Nanobody mutations against a Nitrosopumilus output domain-containing protein

The target is an archaeal Nitrosopumilus output domain-containing protein, possibly a single domain of it.

Target sequence: MIRYTNNDLLHKALVCLAIETALIEIGKPVYDKVLNDLFEKYHCYLTDCYEHPEYLNEVLRGLYGNSHEVIVKSIKKQLEEFSYKKPVERFLQAISQ

Starting nanobody, numbered sequentially along the chain: DVQLVESGGGLVQPGGSLRLSCAASGDRSSPNLMGWYRQAPGKQRELVATITLREPIVYADSVKGRFTISRDNAKNTVYLQMNSLRPEDTAVYYCNALRRDENGKRRAYWGQGTLVTVSS

Predicted starting complex, target first:
Amino acid sequence: MIRYTNNDLLHKALVCLAIETALIEIGKPVYDKVLNDLFEKYHCYLTDCYEHPEYLNEVLRGLYGNSHEVIVKSIKKQLEEFSYKKPVERFLQAISQ
Amino acid sequence: DVQLVESGGGLVQPGGSLRLSCAASGDRSSPNLMGWYRQAPGKQRELVATITLREPIVYADSVKGRFTISRDNAKNTVYLQMNSLRPEDTAVYYCNALRRDENGKRRAYWGQGTLVTVSS
Repeated sequence: MIRYTNNDLLHKALVCLAIETALIEIGKPVYDKVLNDLFEKYHCYLTDCYEHPEYLNEVLRGLYGNSHEVIVKSIKKQLEEFSYKKPVERFLQAISQ
Repeated sequence: DVQLVESGGGLVQPGGSLRLSCAASGDRSSPNLMGWYRQAPGKQRELVATITLREPIVYADSVKGRFTISRDNAKNTVYLQMNSLRPEDTAVYYCNALRRDENGKRRAYWGQGTLVTVSS
């Protein structure tokens, strides 16, 4: 019988994938700009957004204003299969502010 | 369907190194998320490392600084470089891939595993 352990690490990996996928679907320049701003403003990487969703929210709002909601919706779609998991739900709520 | 074949396991002394490989076949491209899990005797399977197409990389705390995951997308292969091995790293190591199927739902694929034994 095979069971996953370290569910928090799996949720972190899935969140990182969701962010990456959503940004790349818009375009590589968008992906690069978001990652660059995360590093310049917060000295963090994409993998840190799981623990610091507020950094991602701030960067997206700063770059795209009200249009950041389109990006948030795309991230939610990537994670919909896991949105019932509390850590994923908390992440999604935090980036929706 | 995707088939995953691990290789590179074996017996190694503490402090030694091994490199695991996982070749994906039956599929021309890029599972969105690939990774390594391990299961030691009497324990549950645990995540060791994951990698996406554009490298956000997640590691278990117990292996950070010692293990490095990488992938070669041209070969459809993921690697786990394991350095400074310890007896507690003894486990069967499984390759994992997540892909979206034709309906857009993520499906998990697993290899058969490769045994790593760290002992003198």

All structures and effects here are computed, not measured by experiment.

Round 1. The binder gets methionine in place of Arg54, a CDR2 residue lying against the target's Ile24 and Tyr31. This mutation is predicted to strongly favor binding. Met54 keeps those neighbors, adds Glu20 and Lys28, and hydrogen-bonds to Glu20 through its backbone. A flexible, uncharged chain probably suits this partly hydrophobic patch better than a positive charge near Lys28. The variant becomes the template, the best design so far.

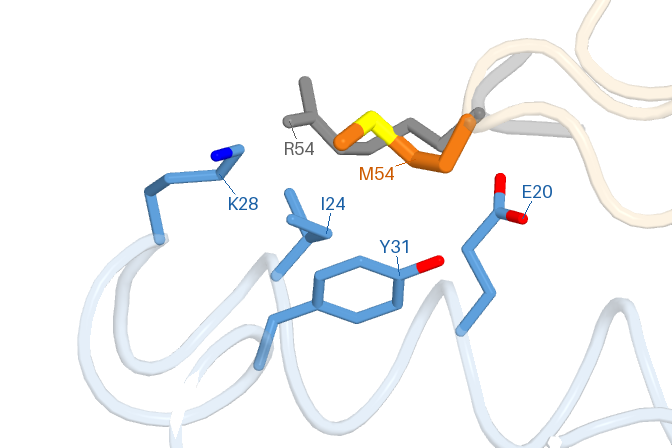
Methionine in place of Arg54 near target Glu20, Ile24, Lys28 and Tyr31, with the old side chain gray, the new one orange and target residues blue. Dashes in these pictures mark polar contacts in a single prediction; only those that persist from model to model count as bonds in the text.

Round 2. Valine goes in place of Leu33 (CDR1), which grazes target Leu17, and tyrosine in place of Val58 (CDR2), which rests on target Leu9 and Ala13. The model estimates that the pair greatly diminishes binding. No reliable docking emerges, so the new contacts are unknown. Tyrosine may be too bulky against the helix, but either mutation could be responsible. The template stays.

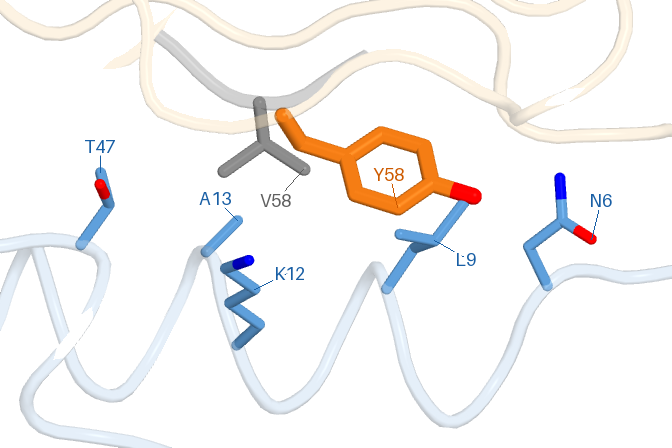
Tyrosine in place of Val58, overlaid on the earlier pose near target Leu9, Lys12 and Ala13.

Round 3. CDR2 receives arginine in place of Thr52 and asparagine in place of Tyr59. Thr52 contacts target Leu17 and hydrogen-bonds to Glu20, while Tyr59 only brushes Leu9. As far as predicted binding goes, the pair is highly detrimental. The model cannot place the binder with confidence. Arginine may not fit where the small threonine does, although its effect is not isolated. Both are dropped.

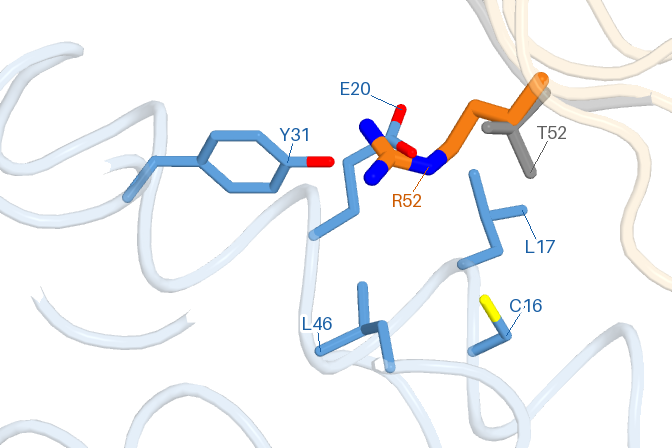
Arginine in place of Thr52, overlaid on the earlier pose near target Cys16, Leu17 and Glu20.

Round 4. CDR3 receives tyrosine in place of Gly104, which has no steady target contact, and leucine in place of Arg106, which hydrogen-bonds to the backbone of target Gln78. Predicted affinity after these mutations: improved. Tyr104 lies along target Lys77 and Gln78 and hydrogen-bonds to Glu25 and Gln78. Leu106 meets Leu17 and Phe82, and its backbone bonds to Glu81. Binder Lys105 also reaches Glu81, while Arg100 loses its salt bridge there. The added nonpolar contact plausibly outweighs that loss, though neither mutation can be credited alone. Both enter the template.

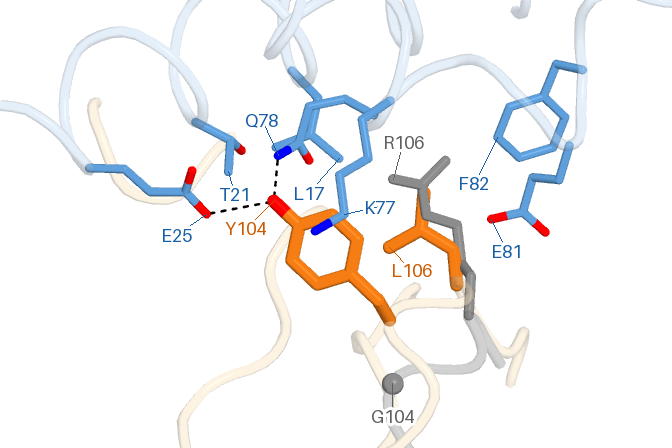
Tyrosine in place of Gly104 and leucine in place of Arg106, near target Leu17, Glu25, Lys77, Gln78, Glu81 and Phe82.

Round 5. Leucine goes in place of Ile57 (CDR2), which grazes target Thr47, and tyrosine in place of Leu106, which sits against Leu17 and Phe82. For this variant, the modelled interface binds worse. Leu57 reaches target Ala13 and Cys16, but Tyr106 loses Phe82 and binder Lys105 leaves Glu81. The ring may fit less well than leucine, though Leu57 could also contribute. The template is unchanged.

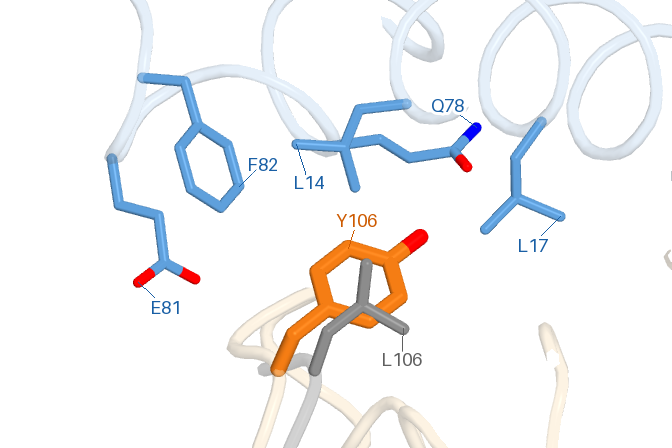
Tyrosine in place of Leu106, near target Leu17, Glu81 and Phe82.

Round 6. Tyrosine in place of Thr52, the partner of target Leu17 and Glu20, is combined with leucine in place of Ile57, at the edge of Thr47. Together they are predicted to strongly disfavor binding. The binder finds no dependable pose. Both large replacements for Thr52 have now coincided with this result, suggesting a tight site, but neither was tested alone. The pair is discarded.

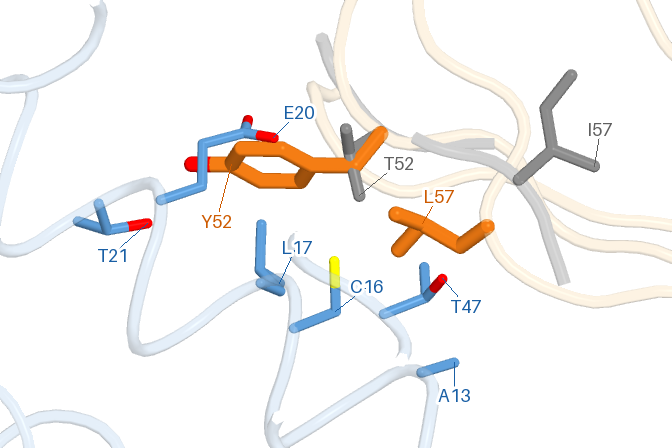
Tyrosine in place of Thr52 and leucine in place of Ile57, overlaid on the earlier pose near target Cys16, Leu17, Glu20 and Thr47.

Round 7. The mutation is isoleucine in place of Leu33, which lightly contacts target Ala13 and Leu17. The model estimates that this sharply diminishes binding. Ile33 sits more firmly against both, while framework Leu47 loses target Leu10. These contacts hardly explain so large a drop. Isoleucine, like the valine of round 2, branches next to the backbone, which this position may tolerate poorly. Leu33 stays.

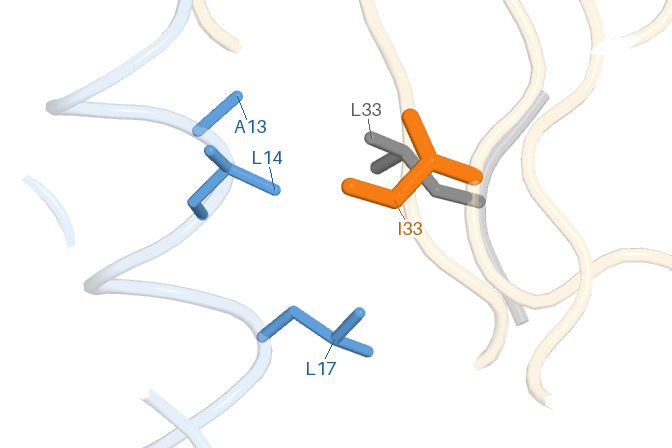
Isoleucine in place of Leu33, near target Ala13, Leu14 and Leu17.

Round 8. Arginine returns in place of Met54, which contacts target Glu20, Ile24, Lys28 and Tyr31. For predicted binding, the reversal is highly detrimental. Arg54 reaches toward target Tyr31 and Leu35, forming a salt bridge with Asp32 and a hydrogen bond to Asn36. Meanwhile binder Thr52 loses its bond to Glu20, Asn32 loses Leu17, and Leu47 loses Leu10. The new polar contacts seem to come at the cost of the binder's overall seating. Met54 is retained.

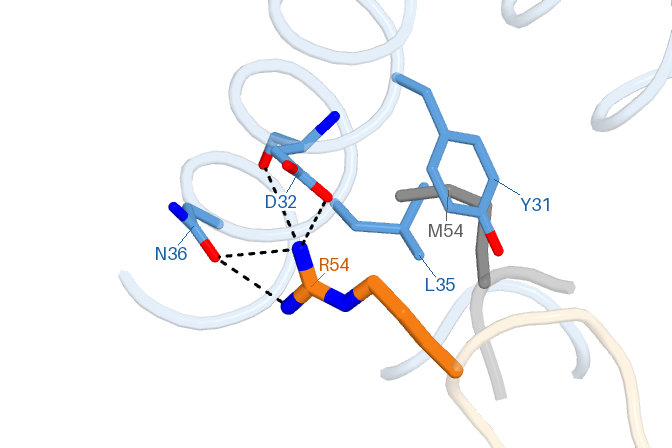
Arginine in place of Met54, with the old binder overlaid on the new pose near target Tyr31, Asp32, Leu35 and Asn36.

Round 9. Tryptophan goes in place of binder Asn32 (CDR1), which rests on target Leu17, and tyrosine in place of Leu98 (CDR3), which skims Leu14. Computed affinity after the pair: reduced. Tyr98 gains target Leu10, but Trp32 only grazes Leu17, and binder Leu106 loses it. One or both rings may disturb the fit around Leu17. Neither is kept.

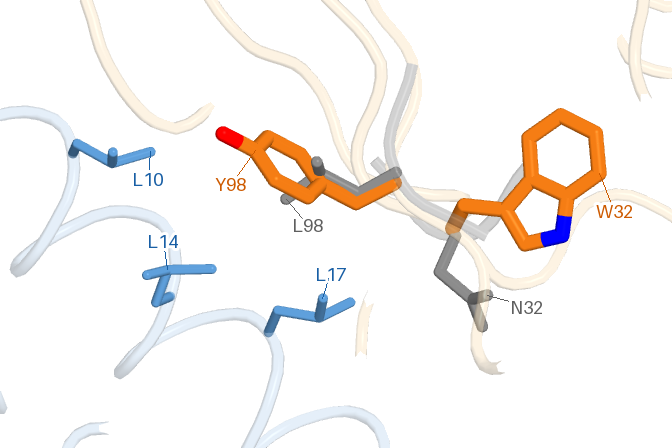
Tryptophan in place of Asn32 and tyrosine in place of Leu98, near target Leu10, Leu14 and Leu17.

Round 10. CDR2 gets asparagine in place of Pro56, which leans on target Cys16. For this variant, the interface is predicted to bind far better. Asn56 keeps Cys16, adds Leu46, and hydrogen-bonds to Glu20 and Tyr31. Its amide can both donate and accept hydrogen bonds, which proline's side chain cannot, and this likely explains the gain. The variant becomes the template.

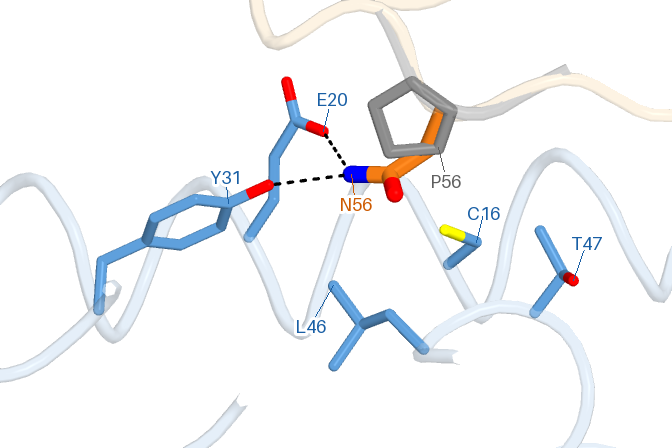
Asparagine in place of Pro56, near target Cys16, Glu20, Tyr31 and Leu46.

Round 11. Glutamate goes in place of Tyr104, which contacts target Glu25, Lys77 and Gln78, and valine in place of Leu106, which touches Leu17, Glu81 and Phe82. The pair has a roughly neutral influence on predicted binding. Glu104 only brushes Glu81, and Val106 keeps Glu81 and Phe82 but loses Leu17. Binder Arg100 regains its salt bridge to Glu81, perhaps compensating. The template stays.

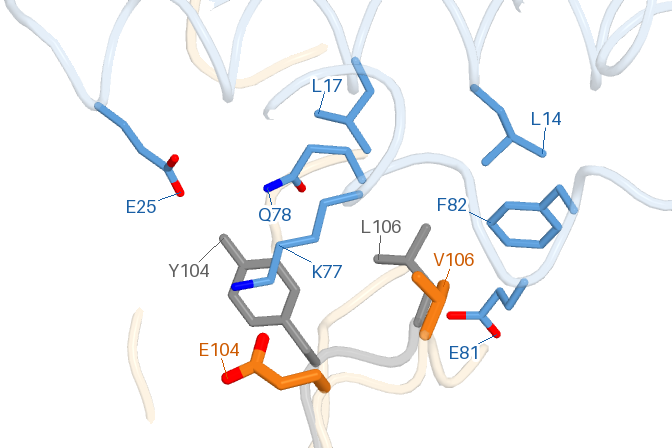
Glutamate in place of Tyr104 and valine in place of Leu106, near target Leu17, Gln78, Glu81 and Phe82.

Round 12. The binder gets arginine in place of Tyr104, the hydrogen-bond partner of target Glu25 and Gln78. The model estimates that this hardly changes binding. Arg104 loses those bonds and brings its charge close to the like charge of Lys77. The lack of a penalty suggests an exposed, forgiving position. Tyr104 remains.

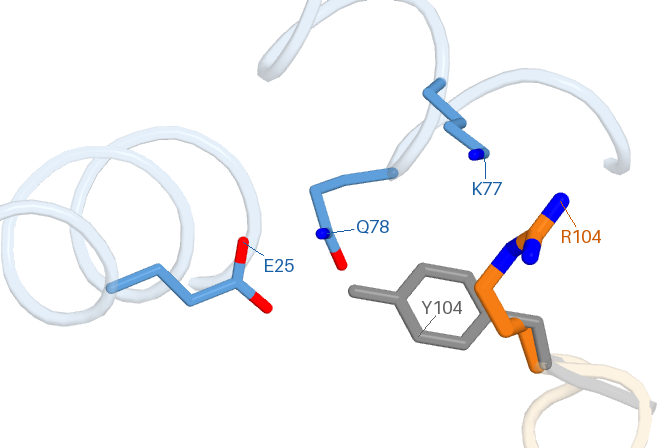
Arginine in place of Tyr104, near target Glu25, Lys77 and Gln78.

Round 13. CDR3 receives lysine in place of Arg100 and phenylalanine in place of Tyr104. Both old residues hydrogen-bond to target Gln78, and Tyr104 also to Glu25. As far as predicted binding goes, the pair is about neutral. Lys100 preserves the Gln78 bond, while Phe104 merely skims Glu81. Again the tyrosine's contacts appear dispensable. Neither is adopted.

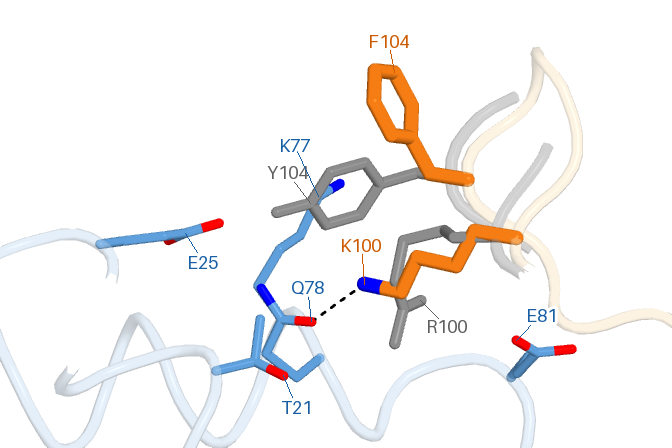
Lysine in place of Arg100 and phenylalanine in place of Tyr104, near target Glu25, Gln78 and Glu81.

Round 14. The mutation is asparagine in place of Arg100, which hydrogen-bonds to target Gln78. Expected affinity afterward: essentially unchanged. The shorter Asn100 only grazes target Thr21, and binder Tyr104 also loses its Gln78 bond while settling against Glu25. Bonds to Gln78 apparently contribute little, perhaps because water competes for them. The template holds.

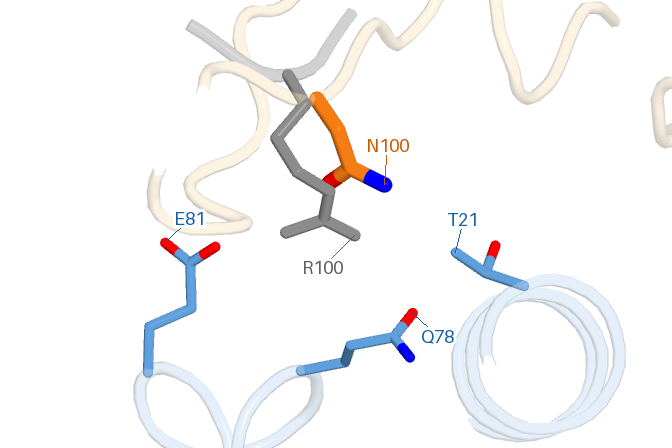
Asparagine in place of Arg100, near target Thr21, Gln78 and Glu81.

Round 15. Phenylalanine in place of Tyr104 is tested alone, removing the hydroxyl from a residue that bonds to target Glu25 and Gln78. The modelled interface binds much the same. Phe104 still lies along Lys77 and Gln78, and binder Arg100 picks up the Glu81 salt bridge. The hydroxyl seems unnecessary. The template is unchanged.

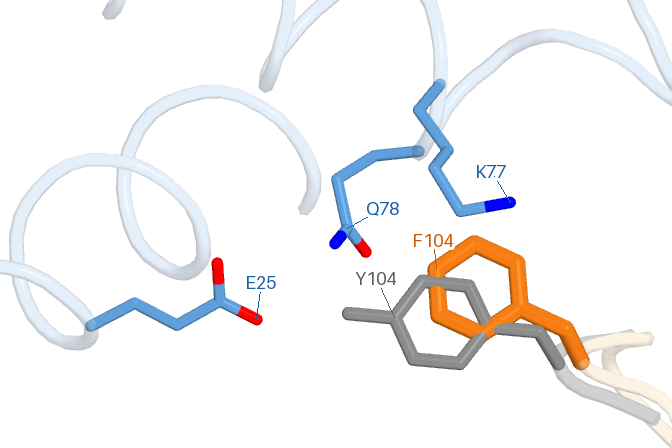
Phenylalanine in place of Tyr104, near target Glu25, Lys77 and Gln78.

Round 16. CDR3 gets arginine in place of Lys105, which lies against target Glu81. This has a near-neutral influence on predicted binding. Arg105 makes the same contact, as suits another long, positive side chain. Lys105 stays.

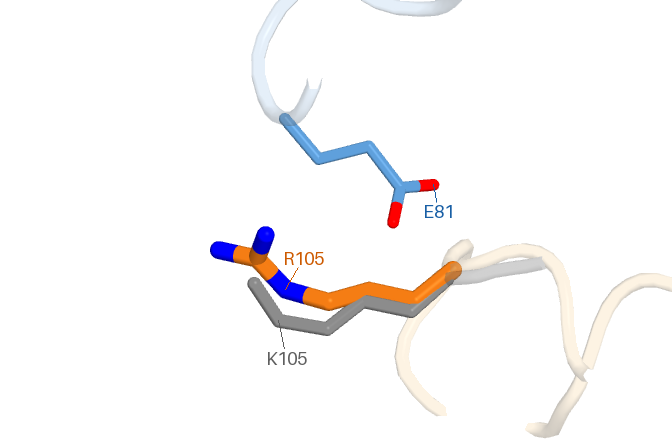
Arginine in place of Lys105, beside target Glu81.

The best design is the round 10 template, carrying Met54, Asn56, Tyr104 and Leu106. It is predicted to bind far better than the starting nanobody, with a confidently modelled interface.

Final sequence: DVQLVESGGGLVQPGGSLRLSCAASGDRSSPNLMGWYRQAPGKQRELVATITLMENIVYADSVKGRFTISRDNAKNTVYLQMNSLRPEDTAVYYCNALRRDENYKLRAYWGQGTLVTVSS

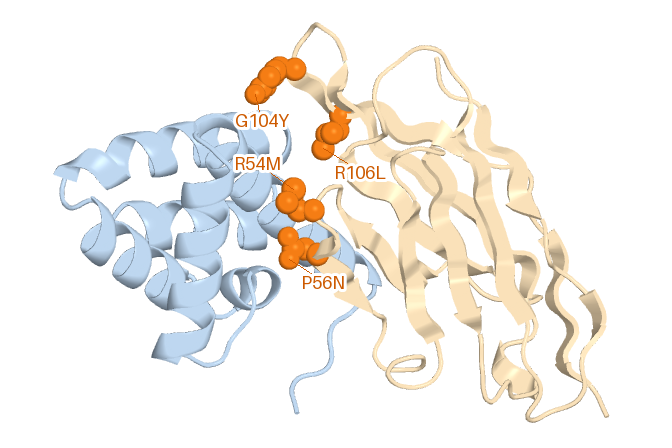
The final complex, with the target pale blue, the binder pale orange and side chains that differ from the start as orange spheres.

Against this target, the predictions favor a CDR2 fitted closely around target Glu20 and Tyr31. Binder position 54 prefers uncharged methionine to arginine, and position 56 benefits from a small amide that bonds to both target residues. Thr52 and the backbones of binder residues 53 and 54 also bond to Glu20. Framework Leu47 and CDR2 Val58 cover the helix from target Leu9 to Ala13, while an aliphatic residue at binder position 106 reaches Phe82. Binder positions 100, 104 and 105 tolerate the replacements tried.

The predictions argue against arginine at binder position 54 and isoleucine at 33. Less certainly, because they were tested only in pairs, they disfavor bulky side chains at 32, 52, 58, 98 and 106, valine at 33, leucine at 57 and asparagine at 59.